The antibody Fv described here covered a mostly helical surface of prephenate dehydrogenase from Alteromonadaceae, where exposed hydrophobic side chains lay among charged and polar ones. Nothing was measured experimentally: all structures and binding effects were computational predictions.

Target sequence: MDKTKLIEQIQENLKDIYHKAIDADTVIQQQQEQGKAKYTELFKDSLFKAKDRQFLPYVEELASDLVLLQESQDDEHFVTQLKVMVAKLEQIHGLLANFKQLTR

Starting Fv: VH: QVHLVQSGAEVKKPGASVKVSCKASGYTFTDYYMHWVRQAPGQRLEWMGWINPDSGAARYSQKFQDRVTITRDTSASTAYMELSSLRSEDTAVYYCALLEMVRIDLEDSIWGQGTMVTVSS VL: DIVMTQSPDSLAVSLGERATINCKSSQNLYNVIYGQNALAWYQQKPGQPPKLLFYWASKRASGVPDRFSGSGSGTDFTLTISSLQAEDVAVYYCHQYNPRSSTFGGGTKVEIK

The predicted pose of the binder on its target:
Amino acid sequence: MDKTKLIEQIQENLKDIYHKAIDADTVIQQQQEQGKAKYTELFKDSLFKAKDRQFLPYVEELASDLVLLQESQDDEHFVTQLKVMVAKLEQIHGLLANFKQLTR
Amino acid sequence: QVHLVQSGAEVKKPGASVKVSCKASGYTFTDYYMHWVRQAPGQRLEWMGWINPDSGAARYSQKFQDRVTITRDTSASTAYMELSSLRSEDTAVYYCALLEMVRIDLEDSIWGQGTMVTVSS
Amino acid sequence: DIVMTQSPDSLAVSLGERATINCKSSQNLYNVIYGQNALAWYQQKPGQPPKLLFYWASKRASGVPDRFSGSGSGTDFTLTISSLQAEDVAVYYCHQYNPRSSTFGGGTKVEIK
């Protein structure tokens, strides 16, 4: 397992999600200003600590998680953290895709 | 190649409105925010706002928010900026631009050619 | 809006000498996703649109001569021209591109002394 390569792959995934979150958050802000939709909490049963009306705080949590993953010295701890991060990544990708489809 | 082509120069009287167009080509119009920036003769660049062409949502600088409207027509790959209640100090070159460095693969800036708007009595 | 403050407003530098332009933001420009500062520098010559010099504070745009350098982090940024050339006479702008807004500095006019 090449930890450096895995971290690089996660970093690229985060950049992709970041762009998608910016797009989604622009739509959310416009809808809130028009009083049409209420996105007081994006994830109901999420793995995230964040609770917000926008996607960016969730992406920022993942960025912080990645820093902790890079600092992990124990292989068992690294694998445990990696599994949590992958699950979070899957959740946010799914929610962003569903959001984009629903707001078309 | 990426191109932003703006509508031609305009001369307006105080109190009128102007609408400048910016036609995009060479990329997927809805993938990047379109920004509007103006520059009065001999003066600084002033950011006016942006639009997400995919959703149509727009944000404006506080200076212009009461008078500017930014829109787009996705079928024409065209963004528009309308400035109302024109004053002589609105005389400037108005630019559309792609300013999202985080998403631009191009190693050069992408600006329209500019549209001169002259407000005179 | 994030306020961008450039200094000086203008400067005159002898050919071959160093020009230093400073930019300060009202907020930290560090982007945690990219691990970089969301700050760009533009050069604008009379009658032309601005031309990108640097993004992410220090990443060189295509075709920008080696004598230019961008540096800084957080709220304080610098554009340096190590040996001024005649073609470097222009107005230079810093630009922040935080996701919620975009702001230009007031510009710095560089002239030959």
């Amino acid at each position: 397992m090449d930890k450096t390569k895995l971290i690089e792959q996660i970093q690229e995934n985060l950049k992709d999600i970041y762009h998608k979150a910016i797009d989604a958050d622009t739509v959310i802000q416009q809808q809130q200003e028009q009083g049409k939709a209420k996105y007081t909490e994006l994830f109901k049963d999420s793995l995230f600590k964040a609770k917000d009306r926008q996607f960016l705080p969730y992406v920022e949590e993942l960025a912080s998680d990645l820093v902790l993953l890079q600092e992990s010295q124990d292989d068992e701890h690294f694998v445990t953290q990696l599994k949590v991060m992958v699950a979070k990544l899957e959740q946010i990708h799914g929610l962003l895709a569903n959001f984009k489809q629903l707001t078309r | 190649q990426v191109h932003l082509v703006q509508s031609g120069a305009e001369v307006k009287k105080p109190g009128a409105s102007v609408k400048v167009s910016c036609k995009a080509s060479g990329y997927t119009f809805t993938d990047y925010y379109m920004h509007w920036v103006r520059q009065a003769p001999g003066q600084r660049l002033e950011w006016m706002g942006w639009i997400n062409p995919d959703s149509g949502a727009a944000r404006y600088s506080q200076k212009f928010q009461d008078r500017v409207t930014i829109t787009r027509d996705t079928s024409a790959s065209t963004a528009y900026m309308e400035l109302s209640s024109l004053r002589s100090e609105d005389t400037a070159v108005y630019y559309c631009a792609l300013l999202e460095m985080v998403r631009i693969d191009l190693e050069d800036s992408i600006w329209g050619q500019g549209t001169m708007v002259t407000v005179s009595s | 809006d994030i306020v961008m403050t450039q200094s000086p407003d203008s400067l005159a530098v002898s050919l071959g000498e160093r020009a230093t332009i400073n930019c300060k933001s009202s907020q930290n420009l560090y982007n945690v996703i990219y691990g970089q500062n969301a700050l760009a520098w533009y050069q604008q010559k009379p009658g032309q649109p601005p031309k990108l010099l640097f993004y992410w504070a220090s990443k060189r745009a295509s075709g920008v001569p080696d004598r230019f350098s961008g540096s800084g982090s957080g709220t304080d940024f610098t554009l340096t021209i190590s040996s001024l050339q005649a073609e470097d006479v222009a107005v230079y702008y810093c630009h922040q591109y935080n996701p919620r807004s975009s702001t230009f500095g007031g510009g710095t006019k560089v002239e030959i002394k």

Numbering is sequential along each chain. Binder residues are marked HC (heavy chain) or LC (light chain), and unmarked residues belong to the target. Each mutant was made from and compared with the current lead, initially the starting Fv.

LC I33→Y replaced a CDR-L1 residue that lay against L14, K15 and Y18. Scoring it suggested poorer binding. The tyrosine reached V59 and A63 and made a backbone hydrogen bond to Q11, but left K15. The ring may have been too bulky for this spot.

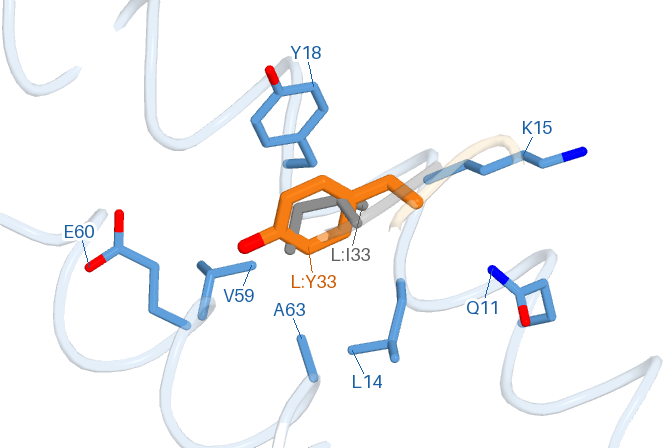
LC I33→Y beside L14, K15, Y18, V59 and A63, with the old side chain gray, the new one orange and target residues blue. In every panel, a dashed line is a polar contact in that particular model; the discussion ignores those that don't recur across predictions.

LC I33→L was paired with LC Y34→V, whose original tyrosine packed against K15 and Y18 and hydrogen-bonded to H19. The pair was predicted to be strongly unfavorable. No reliable pose emerged. Losing the ring was a plausible cause, though the leucine could have contributed.

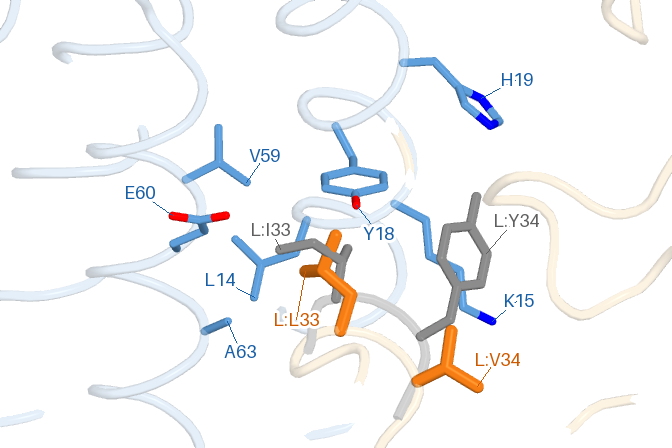
LC I33→L and LC Y34→V with L14, K15, Y18 and H19.

HC Y33→I changed a CDR-H1 residue resting on I22. Introducing it gave tighter predicted binding, and it became the current lead. The isoleucine made no lasting contact, while HC N52 met D23 and HC W50 left T26. These shifts did not clearly explain the gain.

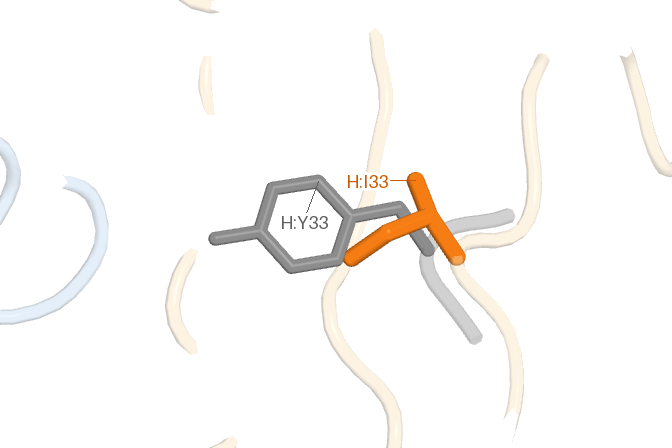
HC Y33→I, with the old binder laid onto the new pose and no target residue near enough to draw.

The next mutant combined HC V102→T, LC V32→I and LC I33→V. The old residues touched, respectively, H19 (from CDR-H3), A63, and the patch of L14, K15, Y18 and V59. With these applied, predicted binding went up, and all three were kept. HC T102 made a backbone hydrogen bond to H19, LC I32 spread across E60, A63 and S64, and LC V33 added a backbone hydrogen bond to Q11. The loops may have seated more closely, but no single mutation could be credited.

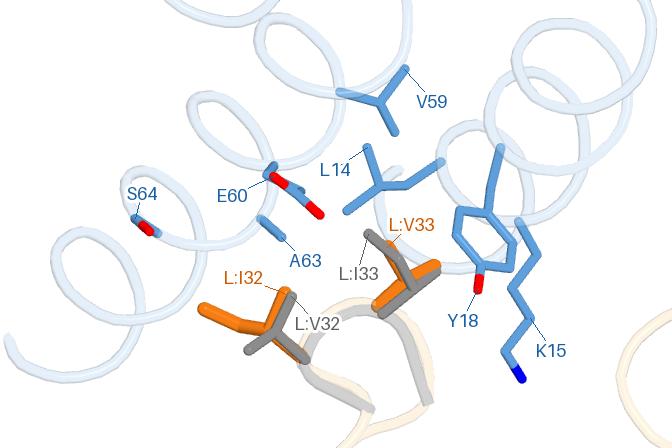
LC I33→V and LC V32→I with L14, K15, Y18, E60, A63 and S64.

LC Y34→F removed the hydroxyl from the ring that contacted K15, Y18 and H19. Predicted binding held, and the current lead stayed. Phenylalanine kept the packing on K15 and Y18 without the H19 hydrogen bond, suggesting that the hydroxyl added little.

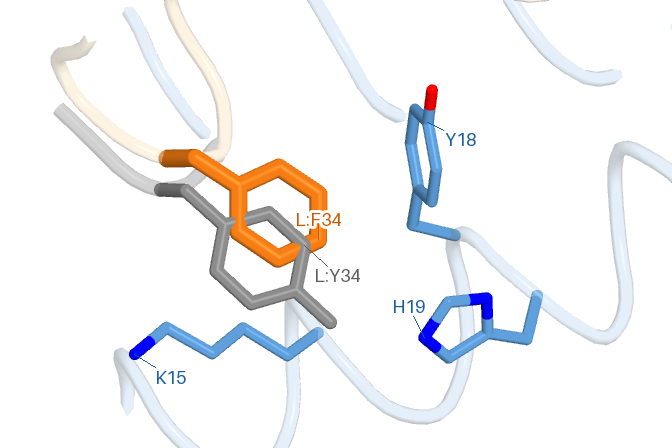
LC Y34→F with K15, Y18 and H19.

LC Y34→F was then joined by LC I32→K, at the contact with E60, A63 and S64, and LC P99→L, where CDR-L3 lay on Y18 and I22. Scoring suggested much poorer binding. LC K32 only grazed A63 and S64, LC L99 traded I22 for L56, and LC F34 packed as it had alone. Since the phenylalanine had been neutral, lost packing at the other two positions was the likelier cause.

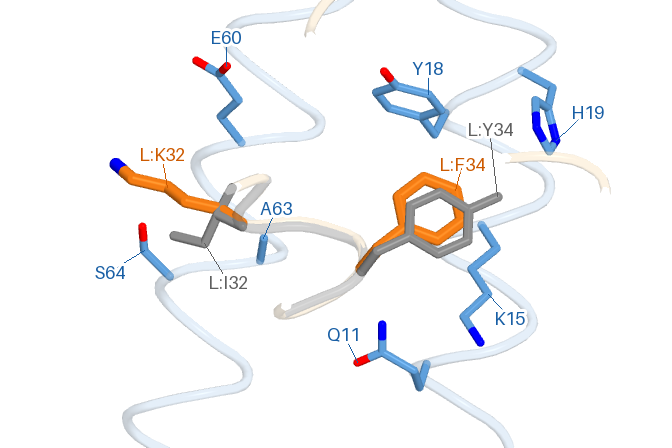
LC Y34→F and LC I32→K with K15, Y18, H19, E60, A63 and S64.

HC R103→G, at a residue just brushing H19, came with LC I32→N and LC P99→A, at the contacts around A63 and on Y18 and I22. The set was unfavorable for predicted binding. HC G103 and LC A99 made backbone hydrogen bonds to H19 and Y18, and LC N32 bonded to the backbone of E60. These bonds apparently did not repay the lost packing.

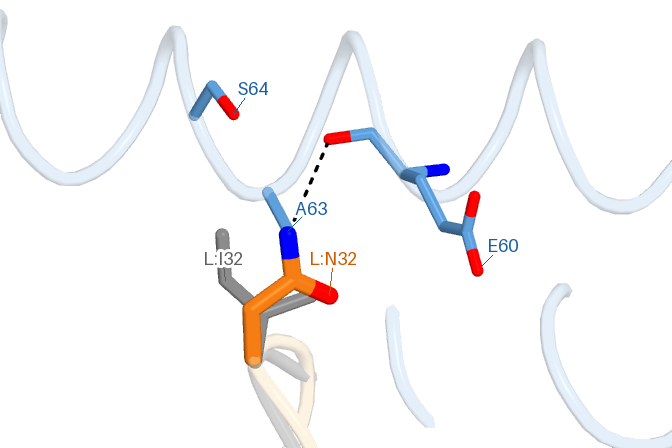
LC I32→N with E60, A63 and S64.

HC I33→R and LC G35→Q altered two residues with no stable target contact, alongside LC Y34→F at K15, Y18 and H19. Introducing them gave tighter predicted binding and a new current lead. HC R33 formed a salt bridge with D23, LC Q35 hydrogen-bonded to Q70, and LC F34 kept its packing. The gain probably came from one or both of the long polar side chains reaching new partners.

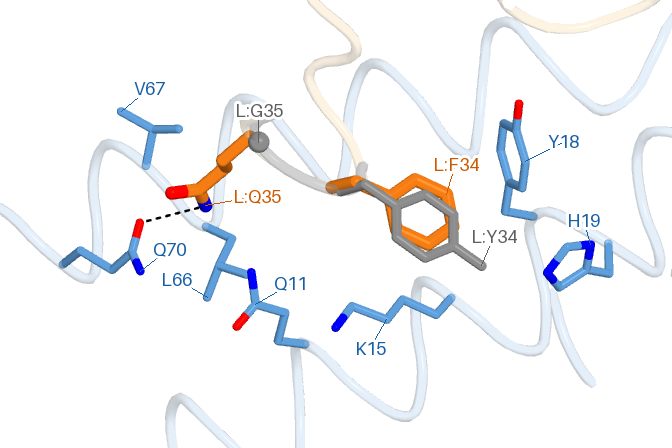
LC Y34→F and LC G35→Q with K15, Y18, H19, V67 and Q70.

HC R59→Y replaced a CDR-H2 residue hydrogen-bonded to T26 and Q29. With it came LC N31→L, at a hydrogen bond to Y18, and LC F34→V, at K15 and Y18. Predicted binding went down sharply. HC Y59 merely packed on T26, both new LC residues only packed on Y18, and the HC R33 salt bridge disappeared. Both mutants with LC V34 had fared very poorly, hinting that a ring was needed there, though neither isolated it.

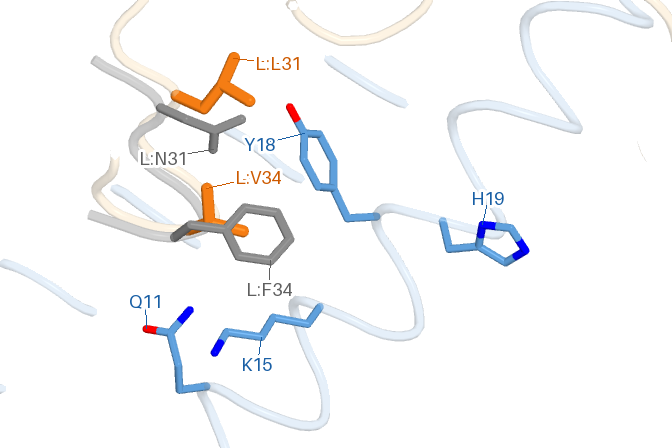
LC F34→V and LC N31→L with K15, Y18 and H19.

Next came HC N52→R, LC V33→I and LC R100→K. The asparagine had hydrogen-bonded to D23, the valine had lain on L14, K15 and Y18, and the arginine had held D25 by a salt bridge and Q54 by a hydrogen bond. Modelled binding worsened greatly. HC R52 took over the D23 salt bridge from HC R33, LC I33 kept the valine's packing, and LC K100 touched only I22. Two arginines competing for one carboxylate, or the lost D25 and Q54 contacts, could have been responsible.

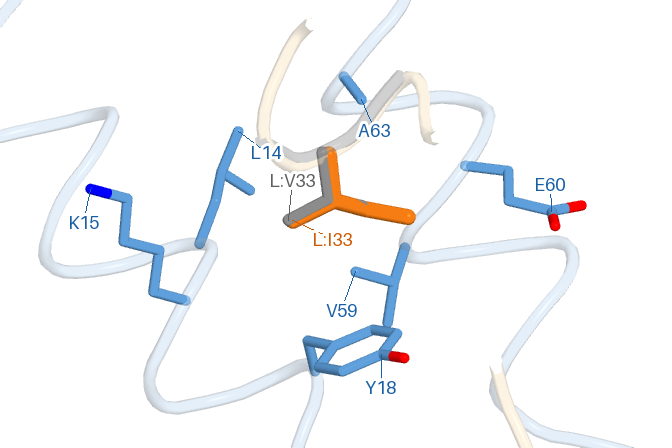
LC V33→I with L14, K15, Y18 and V59.

LC I32→F, LC F34→Y and LC R100→Y changed the residues facing E60 and A63, K15 and Y18, and D25 and Q54, respectively. Scoring suggested unchanged binding, so none was kept. LC F32 touched only E60, LC Y34 regained H19, and LC Y100 packed on I22, D25 and L56 while hydrogen-bonding to D25. The HC R33 salt bridge was lost, but HC D54 formed one with target K100, so gains and losses may have cancelled.

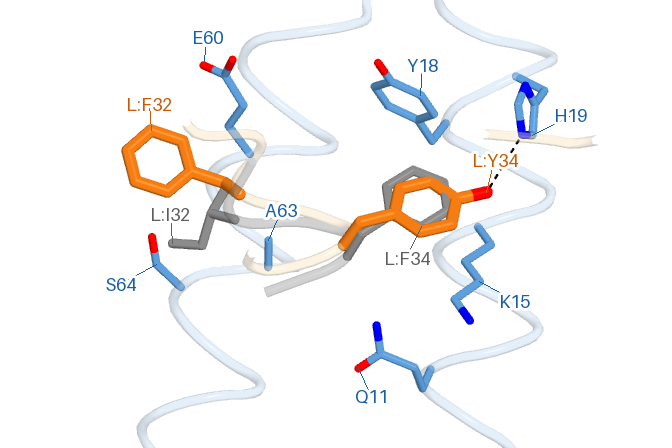
LC F34→Y and LC I32→F with K15, Y18, H19, E60 and A63.

HC W50→F and HC A58→M altered CDR-H2 residues that respectively rested on I22 and skimmed T26 and Q30. The pair was predicted to be neutral and was dropped. HC F50 moved to T26, and HC M58 made a backbone hydrogen bond to Q30. HC D54 again paired with target K100 as HC R33 left D23, suggesting that this edge had more than one workable arrangement.

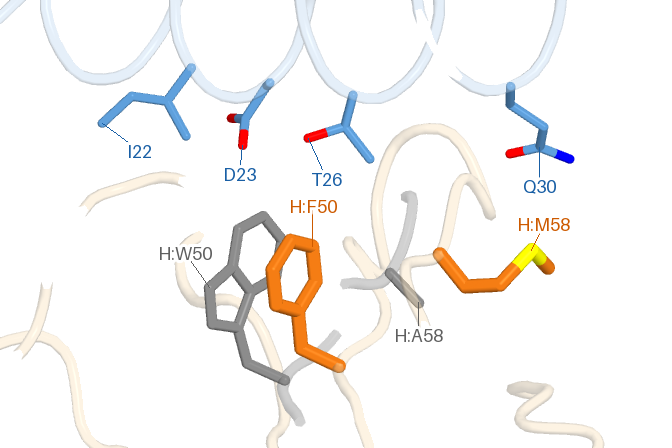
HC W50→F and HC A58→M with I22, D23, T26 and Q30.

HC N52→S, HC R59→S and HC T102→Q changed residues hydrogen-bonded to D23, to T26 and Q29, and to H19, respectively. Introducing them left predicted binding steady and the current lead in place. HC S52 and HC Q102 preserved their bonds, while HC S59 lost contact. The arginine seemed dispensable, perhaps offset by new contacts such as HC W50 on T26.

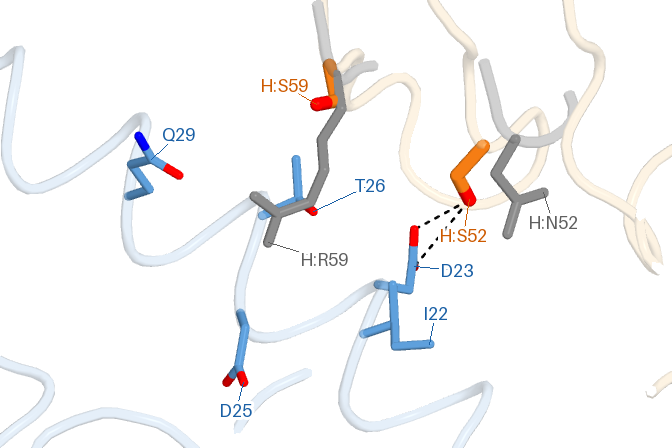
HC R59→S and HC N52→S with D23, T26 and Q29.

HC S55→I, at a marginal contact with D23, was combined with LC V33→N, at L14, K15 and Y18, and LC P99→Y, at Y18 and I22. Predicted binding went down. HC I55 packed on D23 and target K100, and LC Y99 reached L56 and E60, but LC N33 retained only Y18. A polar amide probably suited the greasy patch at L14 poorly, although the other mutations could have shared the blame.

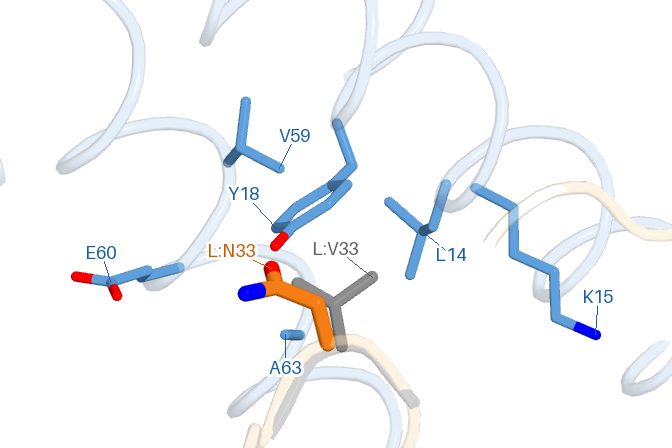
LC V33→N with L14, K15 and Y18.

HC R103→Y and LC P99→G replaced residues packed on H19 and on Y18 and I22, respectively. Modelled binding improved, and this mutant became the current lead. HC Y103 lay against H19, LC G99 made a backbone hydrogen bond to Y18, and HC R33 gained packing on I22. A ring may have suited the histidine, and glycine may have let CDR-L3 settle closer, but their effects were not separated.

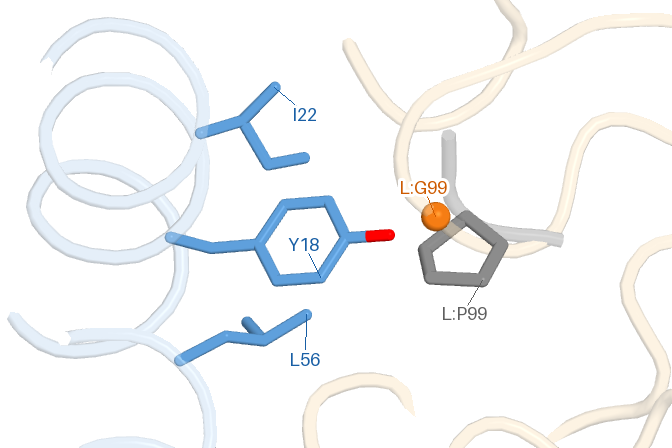
LC P99→G with Y18, I22 and L56.

HC I104→E placed an acid where CDR-H3 packed on K15. Scoring suggested unchanged binding, and it was not kept. The glutamate formed a salt bridge with K15 but also came close to E12, so repulsion probably offset the attraction.

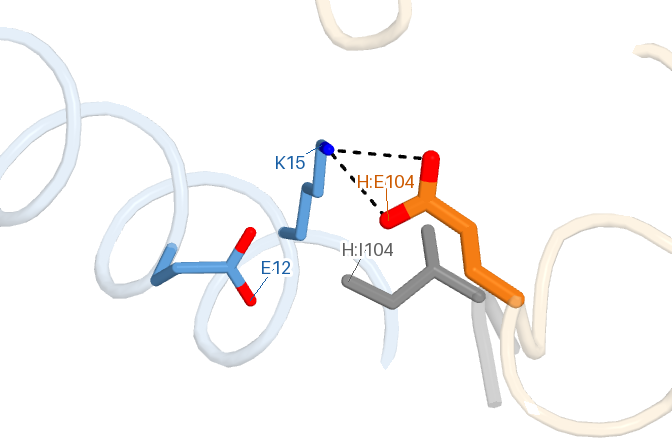
HC I104→E with E12 and K15.

LC Y97→V shrank a CDR-L3 residue that hardly reached Y18. It was predicted to be neutral and was also dropped. The valine made no persistent contact, and hydrogen bonds shifted elsewhere, including the loss of that from LC G99 to Y18. The position appeared peripheral.

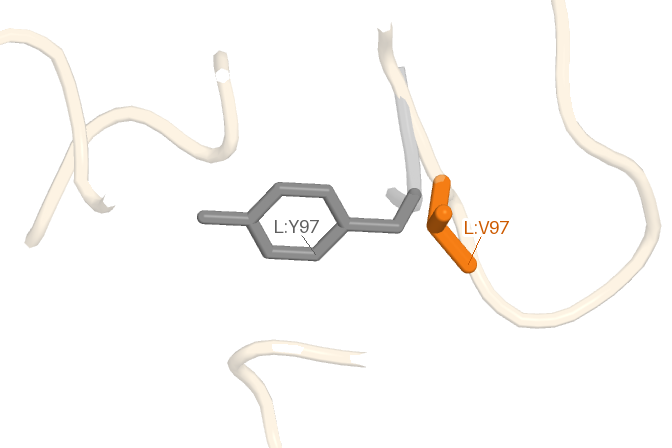
LC Y97→V, with no target residue near enough to draw.

HC T102→V, LC V33→I and LC F34→Y restored starting residues at positions that together contacted Q11, L14, K15, Y18, H19 and A63. Introducing them gave steady predicted binding, so the current lead stayed. HC V102 lost contact, LC I33 added V59, and LC Y34 hydrogen-bonded to H19, possibly standing in for the threonine.

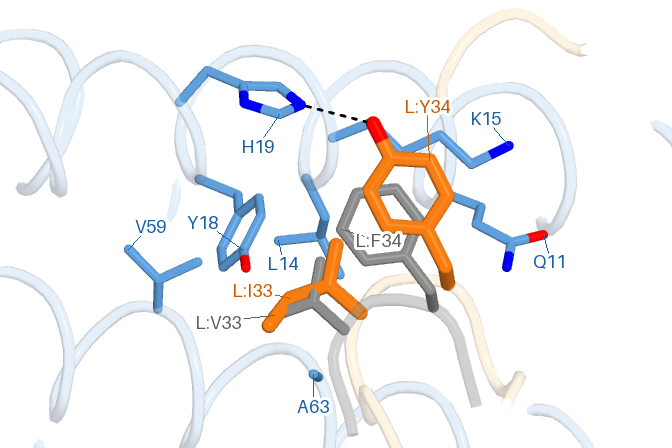
LC V33→I and LC F34→Y with Q11, L14, K15, Y18, H19 and V59.

The best design overall carried HC Y33→R, V102→T and R103→Y, with LC V32→I, I33→V, Y34→F, G35→Q and P99→G. It was predicted to bind far better than the starting Fv, and its interface was modelled with confidence.

Final Fv: VH: QVHLVQSGAEVKKPGASVKVSCKASGYTFTDYRMHWVRQAPGQRLEWMGWINPDSGAARYSQKFQDRVTITRDTSASTAYMELSSLRSEDTAVYYCALLEMTYIDLEDSIWGQGTMVTVSS VL: DIVMTQSPDSLAVSLGERATINCKSSQNLYNIVFQQNALAWYQQKPGQPPKLLFYWASKRASGVPDRFSGSGSGTDFTLTISSLQAEDVAVYYCHQYNGRSSTFGGGTKVEIK

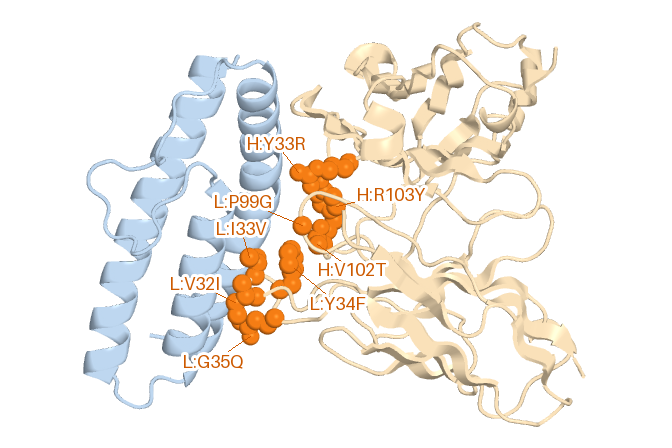
The final complex, with the target pale blue, the binder pale orange and side chains that differ from the start shown as orange spheres.

Taken together, the predictions favored hydrophobic cover from CDR-L1 over L14, K15, Y18 and A63: isoleucine at LC 32, valine or isoleucine at LC 33, and phenylalanine or tyrosine at LC 34. Around this patch, the best design used LC N31 and LC G99 to hydrogen-bond to Y18, and HC T102 and HC Y103 to engage H19. Polar partners lined the rim, with HC R33 and HC N52 at D23, LC R100 at D25 and Q54, and LC Q35 at Q70. CDR-H2 tolerated several substitutions.

The predictions argued against tyrosine at LC 33 and, less firmly because they came in combinations, against valine at LC 34, polar residues at LC 32 or LC 33, bulky residues at LC 99, and a second arginine at D23 together with lysine at LC 100. Extra hydrogen bonds or salt bridges offered no reliable predicted gain when they cost packing or sat beside a like charge.